The starting design is an antibody Fv set against the strands and neighbouring loops of a DUF5626 domain-containing protein from Levilactobacillus brevis.

Target sequence: MAHSSALSWSASYTIVTSGNKIKNVSNIKVSTRLGAITKKYMVKDSASKVTLHLTRSIGAVKYQAALSAHMQKGKLYVTFT

Starting design: VH: QVQLVQSGAEVKKPGASVKVSCKASGYTSDDLAFHWVRQAPGQGLEWMGEIQYIDGYTNYNEKFNTRVTMTRDTSTSTVYMELSSLRSEDTAVYYCVLEEFLGLGGIKNYWGQGTTVTVSS VL: DIQLTQSPSFLSASVGDRVTITCSASTSVKYLEWYQQKPGKAPKLLIYTTSHLQSGVPSRFSGSGSGTEFTLTISSLQPEDFATYYCHQDTSIPDTFGQGTKLEIK

Backbone model:
């Protein structure tokens, strides 16, 4: 699953599921046109939810974001915050 | 196992510079962030700045203005922090901190043992 | 700079006690970290992203909060928990730490 800002950056990763369970996460890719990605890490929030946390720095300004994948009732829900 | 080995203690006079090294081993990816954090005697923790290992991108605490410079040497797996125009207030233990990100493990956070820098007038 | 103010700065408690340490930020912080430091040692990360336990940290430690108010809780204090605790933010540059909470045996 993926997210990108039309302005400057993108993040994606691949999940492998079985029913509502997330079995594996791979192919984590984060890029930015401006500044640098200064922090990124994946958290398993539950058996059915994972979140990629990332920080982008442009000059002295940080932008922190989270990209979550949540399996519920056989459906994938993607949240960007 | 990740290990961070810092250079030895330094005694300096005001106005001099110090360059502290931090050699990393045991990490599995060059996609690393290093931070430098100092602690004056009996005091709390103070963040000095960060450097991205793979491309050398830096952010500095403006408190140090242009006195701090961070560099890395990928051929020796070593990062450096140089602090110039030393003052007695710069007397502290200087820590290098490594953050490594891979997979579902959350943050991998490792601290060196610290380097004591003493600035005596 | 985002100022982090810990409360209390000093705490005396007994083994078995429930302990809560508060970290208050001068402006909104997205995520908060908690570190433990014992005398003569480097700090050790306990909690990241406000509420996630670092690997190897006992489940008696927990973190919570959002916005400007965050807490670290130790549900049943053990002898090895007597240390200084620092909160940390990296929402904006520079990273900042709280002034510390020294937890001592009563």
């Amino acid at each position: 699953m993926a997210h990108s800002s039309a302005l400057s950056w993108s993040a994606s990763y691949t999940i492998v599921t079985s029913g509502n369970k997330i079995k594996n996460v791979s192919n984590i890719k984060v890029s930015t046109r401006l500044g640098a990605i200064t922090k990124k890490y994946m958290v398993k929030d539950s058996a059915s939810k994972v979140t990629l946390h990332l920080t982008r720095s442009i000059g002295a300004v940080k932008y922190q974001a989270a990209l979550s994948a949540h399996m519920q009732k056989g459906k994938l829900y993607v949240t960007f915050t | 196992q990740v290990q961070l080995v810092q250079s030895g203690a330094e005694v300096k006079k005001p106005g001099a510079s110090v360059k502290v090294s931090c050699k990393a081993s045991g990490y599995t990816s060059d996609d690393l962030a290093f931070h430098w954090v100092r602690q004056a005697p009996g005091q709390g923790l103070e963040w000095m700045g960060e450097i991205q290992y793979i491309d050398g991108y830096t952010n500095y605490n403006e408190k140090f203005n242009t006195r701090v410079t961070m560099t890395r040497d990928t051929s020796t797996s070593t990062v450096y922090m140089e602090l110039s125009s030393l003052r007695s207030e710069d007397t502290a233990v200087y820590y290098c901190v490594l953050e490594e990100f891979l997979g579902l493990g959350g943050i991998k956070n490792y601290w060196g043992q610290g380097t004591t820098v003493t600035v005596s007038s | 700079d985002i100022q982090l103010t810990q409360s209390p700065s000093f705490l005396s408690a007994s083994v078995g006690d429930r302990v809560t340490i508060t970290c208050s930020a001068s402006t909104s912080v997205k995520y908060l970290e908690w570190y433990q430091q014992k005398p003569g040692k480097a700090p050790k990360l306990l909690i990241y992203t406000t509420s996630h336990l670092q690997s190897g940290v006992p489940s008696r430690f927990s973190g919570s909060g959002s916005g400007t108010e965050f807490t670290l809780t130790i549900s049943s204090l053990q002898p090895e928990d007597f240390a200084t605790y620092y909160c940390h933010q990296d929402t904006s540059i520079p990273d900042t730490f709280g002034q510390g909470t020294k937890l001592e045996i009563k």

Binder residues are marked HC (heavy chain) or LC (light chain) and numbered sequentially along each chain; unmarked residues belong to the target. HC CDR-H3 lies along the strand carrying Lys39 to Met42, while CDR-H2 meets Gly35, Ala36 and Thr38. The LC covers Tyr41, His53 and the stretch from Ala60 to Gln64. Binder carboxylates pair with Lys39, Lys40 and Lys62. All structures and effects described here are computed from models of the interface, not measured.

## HC F101V

HC Phe101, in CDR-H3, packs against Lys40. Replacing it with valine is expected to hurt. The variant cannot be placed reliably, but a short, branched side chain probably covers less of the lysine's hydrocarbon stem than a ring does.

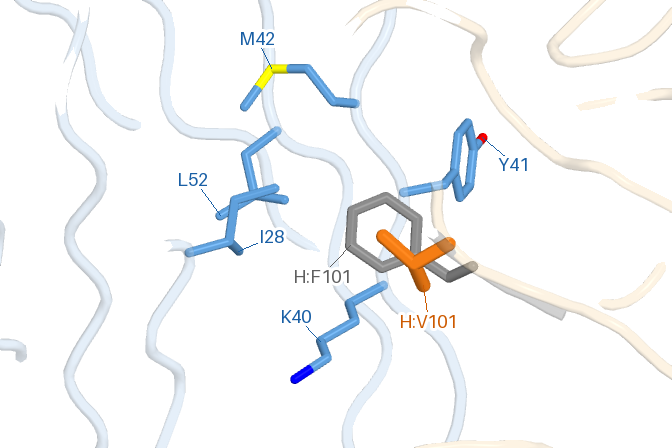
HC F101V near target Ile28, Lys40, Tyr41 and Met42, with the old side chain gray, the new one orange and target residues blue. Throughout, dashed lines are the polar contacts of just the one model drawn; the text goes by what most predictions agree on, which may be fewer bonds.

## LC Y48Q

The framework residue LC Tyr48 rests against Tyr41. Glutamine here is expected to hurt badly. No dependable pose emerges; the likely cost is the loss of aromatic packing, which a flexible amide replaces poorly.

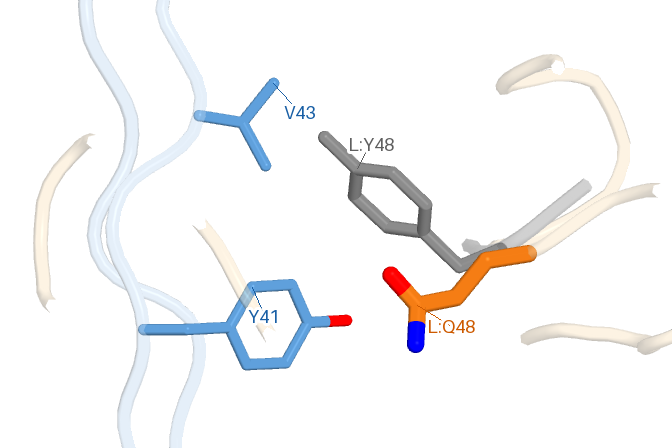
LC Y48Q beside target Tyr41 and Val43.

## LC K30Q

In CDR-L1, LC Lys30 packs on Gln64 and hydrogen-bonds to the backbones of Gln64 and Thr81. The mutation to glutamine is expected to hurt severely. Its contacts are uncertain, though a shorter, neutral donor may serve those backbone oxygens less well.

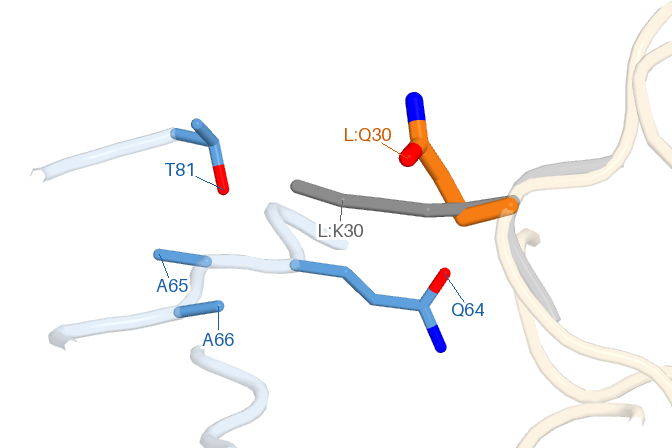
LC K30Q, overlaid on the earlier pose, with target Gln64, Ala65, Ala66 and Thr81.

## HC Y57F/I107N

HC Tyr57, in CDR-H2, lies on Gly35 and Ala36 and hydrogen-bonds to the Gly59 backbone. HC Ile107, in CDR-H3, packs against Lys39 and Tyr41. Together the mutations are expected to hurt, and the model settles on no clear arrangement. One removes a hydroxyl and the other makes a nonpolar contact polar, so either could be responsible.

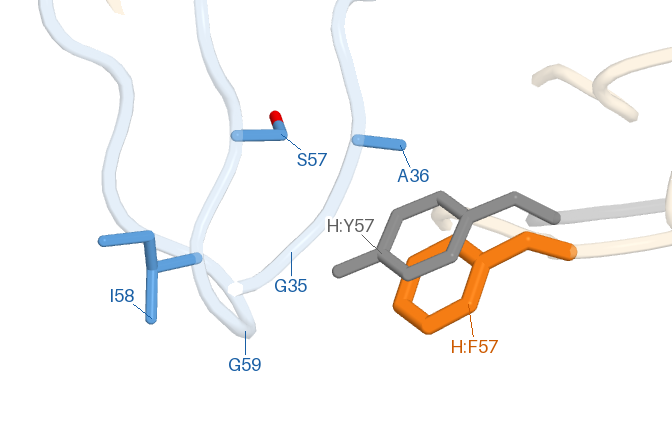
HC Y57F, overlaid on the earlier pose, with target Gly35, Ala36, Ser57 and Gly59.

## HC Y57G

This variant strips HC Tyr57 of the whole side chain that meets Gly35, Ala36 and Gly59. That is expected to hurt. The pose is unresolved, but glycine can supply neither the ring's flat packing surface nor its hydroxyl.

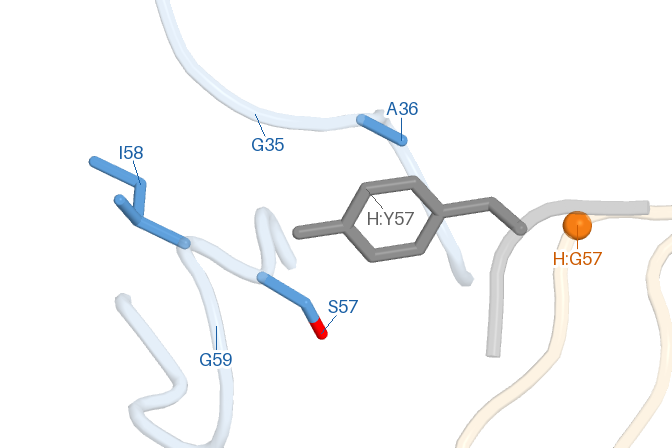
HC Y57G near target Gly35, Ala36, Ser57 and Gly59.

## HC L104F

HC Leu104 reaches from CDR-H3 to Val25, Met42 and Lys44. Phenylalanine is expected to hurt despite being hydrophobic too. With no trustworthy pose, one can only infer that a rigid ring fits this patch less well than leucine.

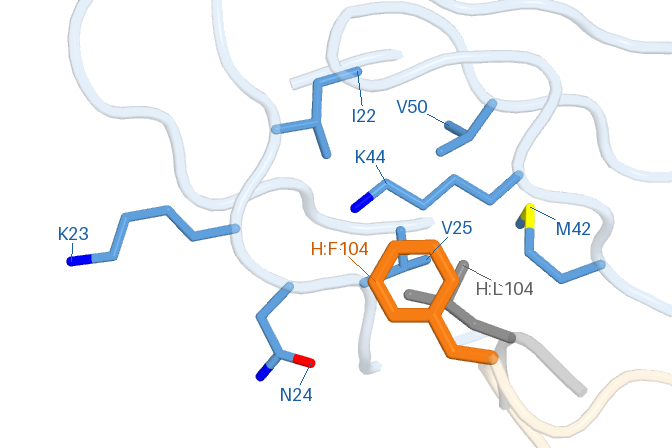
HC L104F among target Val25, Met42 and Lys44.

## HC G106Q/LC D95I

HC Gly106 makes a backbone-to-backbone hydrogen bond with Met42, and LC Asp95, in CDR-L3, forms a salt bridge with Lys62. The pair of mutations is expected to hurt greatly. Placement becomes uncertain. Glutamine may disturb the close backbone approach, and isoleucine cannot pair with a charge, but their effects are not separated.

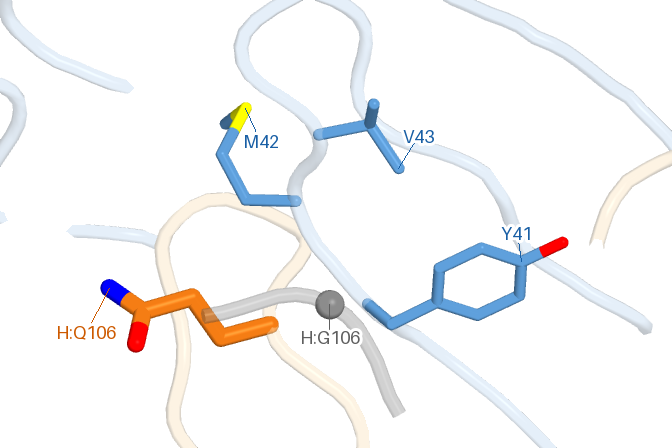
HC G106Q, overlaid on the earlier pose, with target Tyr41, Met42 and Val43.

## HC Q52V

In CDR-H2, HC Gln52 packs on Thr38 and hydrogen-bonds to its backbone. Valine is expected to help, and the variant becomes the baseline. HC Val52 keeps the packing without the hydrogen bond. A compact nonpolar group may suit the threonine's methyl better than a flexible amide that must shed water to make contact.

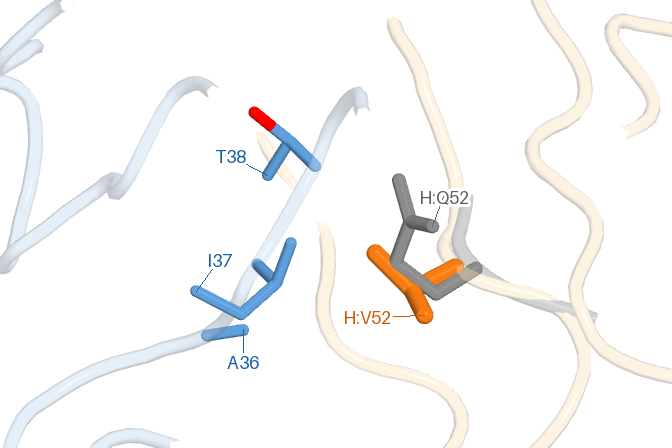
HC Q52V beside target Ala36, Ile37 and Thr38.

## HC D31A/LC H52R

HC Asp31, in CDR-H1, packs on Lys40 and forms a salt bridge with it; LC His52, in CDR-L2, sits against Val43. Changing both is expected to hurt substantially, so the baseline stands. No reliable contacts can be assigned. Removing an acid and adding a base could each be unfavorable opposite this lysine-rich face.

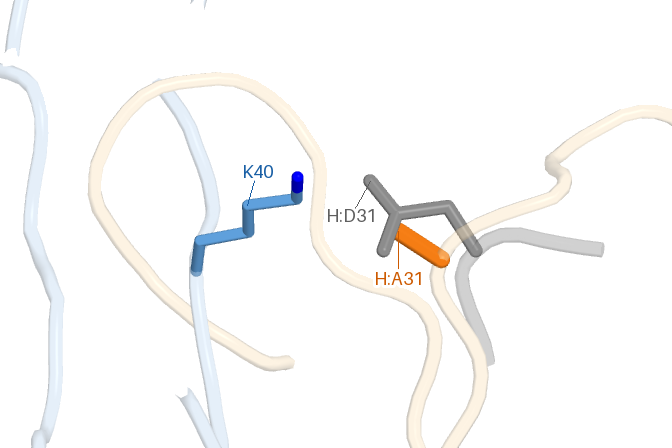
HC D31A, overlaid on the earlier pose, with target Lys40.

## HC I107L/LC K30R

In the baseline, HC Ile107 contacts Lys39 and Tyr41, while LC Lys30 hydrogen-bonds to the backbones of Gln64 and Thr81. These two conservative mutations are expected to help, and both are carried forward. HC Leu107 packs on Tyr41. LC Arg30 retains the backbone bonds, packs on Gln64 and Ala65, and adds a hydrogen bond to Thr81. Its broad guanidinium group plausibly contributes, although neither mutation is tested alone.

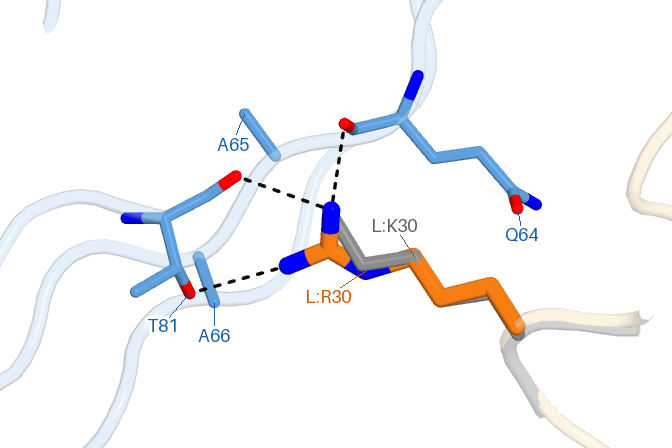
LC K30R with target Gln64, Ala65, Ala66 and Thr81.

## HC D55S

HC Asp55, in CDR-H2, only grazes Ala36. Serine is expected to help and joins the baseline. HC Ser55 has no persistent contact with the target, so direct interactions do not explain the gain. Removing an unpaired charge near a nonpolar residue is one possibility.

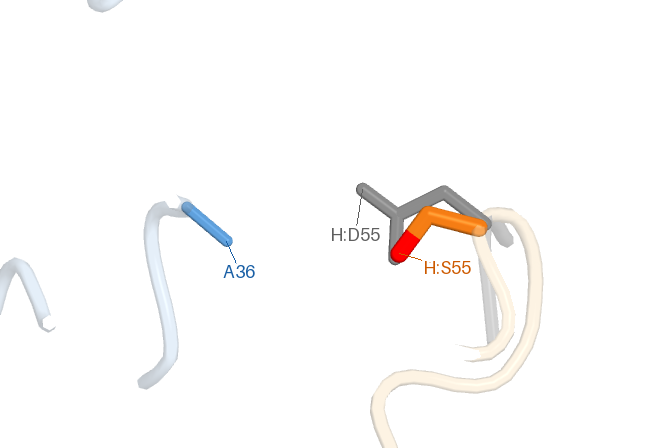
HC D55S near target Ala36.

## HC L107T

HC Leu107 now packs against both Lys39 and Tyr41. A change to threonine is expected to hurt. HC Thr107 reaches only Tyr41, HC Gly106 loses its bond to Met42, and HC Phe101 shifts from Thr38 and Lys39 toward Ile28. HC Glu50 gains contact with Thr38 and a salt bridge to Lys62, but the smaller, more polar residue seems to support CDR-H3 less well.

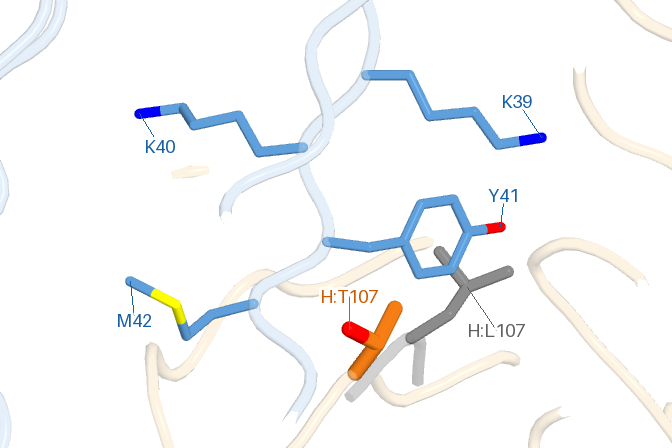
HC L107T along target Lys39, Lys40, Tyr41 and Met42.

## HC A33G/L104N

HC Ala33, in CDR-H1, brushes Thr38, and HC Leu104 rests on Ile28 in the current baseline. This variant is expected to hurt considerably. HC Gly33 makes no steady contact, HC Asn104 merely skims Val25 and Ile28, and HC Leu107 leaves Lys39. An amide is a poor match for that aliphatic patch, though added flexibility from the glycine may share the blame.

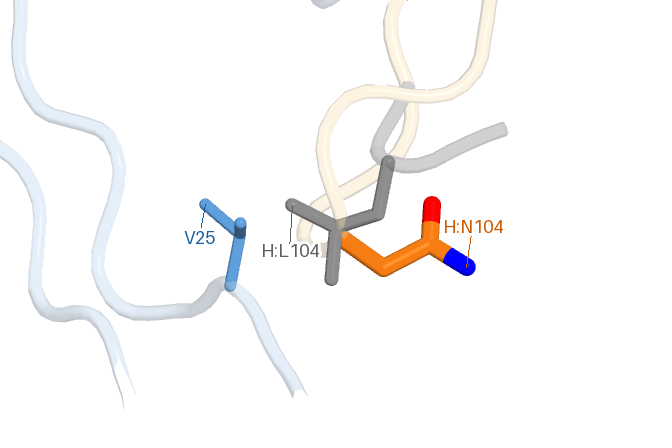
HC L104N near target Val25, with the old binder overlaid on the new pose.

## HC L102M

HC Leu102, in CDR-H3, makes only glancing contact with Lys40. Methionine is expected to make little difference, and the baseline keeps leucine. HC Met102 does not engage the target consistently, suggesting that this position adds little to recognition.

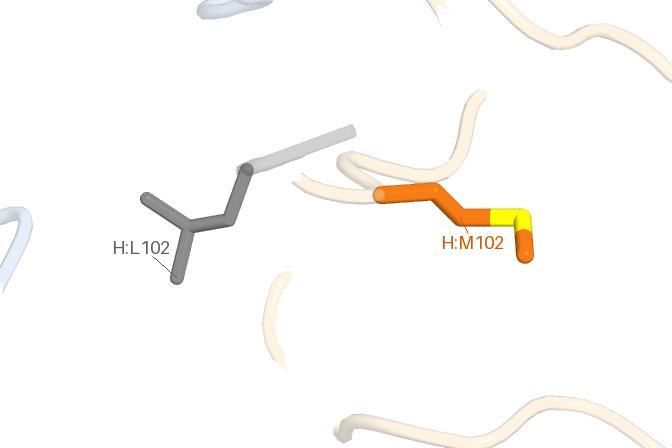
HC L102M, with the old binder overlaid on the new pose and no target residue close enough to draw.

## LC R30S

LC Arg30 spans Gln64, Ala65 and Thr81 through packing and hydrogen bonds. Shortening it to serine is expected to hurt. LC Ser30 packs on and hydrogen-bonds to Gln64 alone. Elsewhere, LC Asp90 and HC Tyr57 lose backbone bonds to Lys62 and Ser57, respectively, and new salt bridges from HC Glu50 to Lys62 and LC Glu33 to Lys39 do not compensate. Together with the glutamine variant, this suggests a preference for a long, positively charged donor.

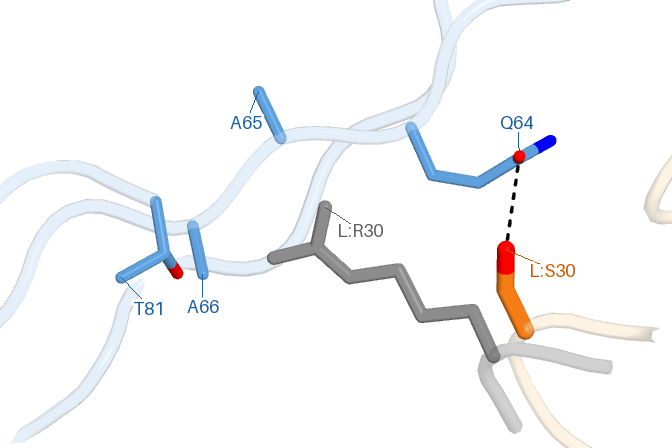
LC R30S with target Gln64, Ala65, Ala66 and Thr81.

## LC T91E

LC Thr91, in CDR-L3, lies at the fringe of Lys62 and Gln64. Glutamate is expected to hurt. LC Glu91 stays marginal and forms no salt bridge, although HC Glu50 gains one with Lys62. LC Arg30 loses its Ala65 packing and a bond to Thr81, and LC Tyr31 slips off Gln64. The unpaired acid may unsettle the neighbouring CDR-L1.

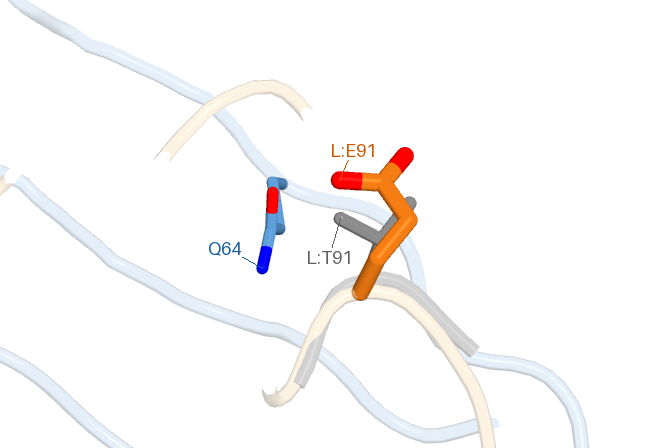
LC T91E beside target Gln64.

## HC L107R

Arginine replaces HC Leu107 at its seat on Lys39 and Tyr41. The mutation is expected to hurt. HC Arg107 still packs on both residues but brings its positive charge close to Lys39, so repulsion is the likely penalty.

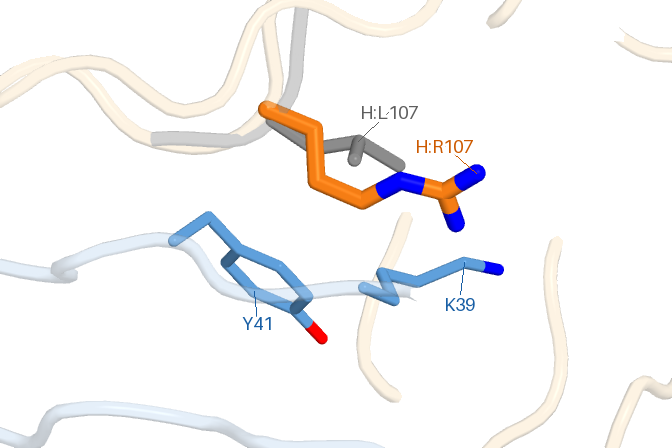
HC L107R with target Lys39 and Tyr41.

## HC G106R

Here HC Gly106, the backbone partner of Met42, is mutated on its own. Arginine is expected to hurt. HC Arg106 loses the hydrogen bond and scarcely meets Met42, even as HC Leu104 picks up Lys44 and HC Glu50 pairs with Lys62. Consistent with the earlier variant containing glutamine here, a long side chain probably prevents the close approach that glycine allows.

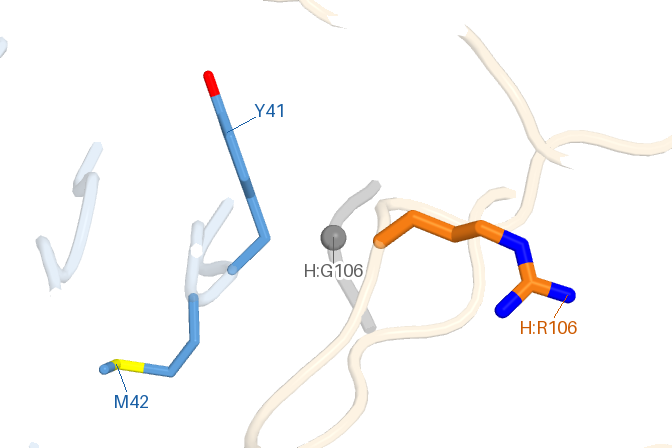
HC G106R beside target Tyr41 and Met42.

## The resulting design

The best design carries HC Q52V/D55S/I107L and LC K30R. It is predicted to be far better than the start, with moderate confidence in the modelled interface.

Final design: VH: QVQLVQSGAEVKKPGASVKVSCKASGYTSDDLAFHWVRQAPGQGLEWMGEIVYISGYTNYNEKFNTRVTMTRDTSTSTVYMELSSLRSEDTAVYYCVLEEFLGLGGLKNYWGQGTTVTVSS VL: DIQLTQSPSFLSASVGDRVTITCSASTSVRYLEWYQQKPGKAPKLLIYTTSHLQSGVPSRFSGSGSGTEFTLTISSLQPEDFATYYCHQDTSIPDTFGQGTKLEIK

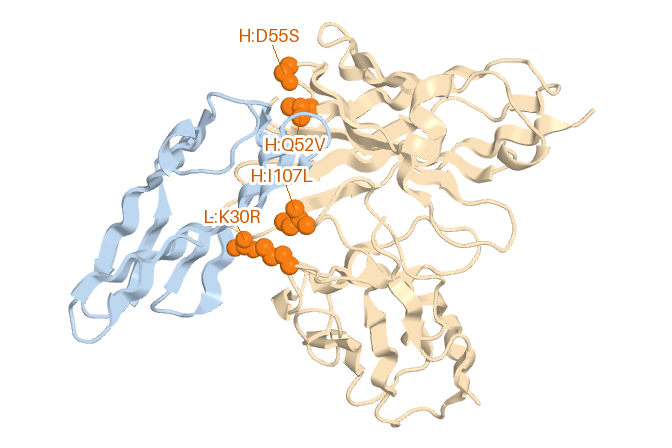
The final complex, with the target pale blue, the binder pale orange and side chains that differ from the start as orange spheres.

## What the target asks of a binder

The predictions favor a CDR-H3 that lies close along the strand from Thr38 to Met42. HC Gly103 and Gly106 bond to the Met42 backbone, HC Phe101 covers Thr38, Lys39 and Lys40, and leucines at HC 104 and 107 supply aliphatic packing against Ile28 and against Lys39 and Tyr41, respectively. Around this core, the models prefer a compact nonpolar residue at HC 52, serine over aspartate at HC 55, and tyrosines at HC 57 and LC 48. LC 30 is best served by a long, basic donor reaching Gln64 and Thr81.

The target's lysines are met by acids throughout: Lys40 by HC Asp31, Lys39 by HC Glu99 and LC Asp90, and Lys62 by LC Asp95, though none of these acids is tested alone. More charge pairing is not automatically better, since the HC Glu50 bridge to Lys62 appears only in variants expected to hurt. The predictions argue against shrinking the aromatic contacts, adding bulk at HC 106, putting a ring at HC 104 or polar groups on the aliphatic patches, placing an unpaired acid at LC 91, and bringing positive charge up against Lys39.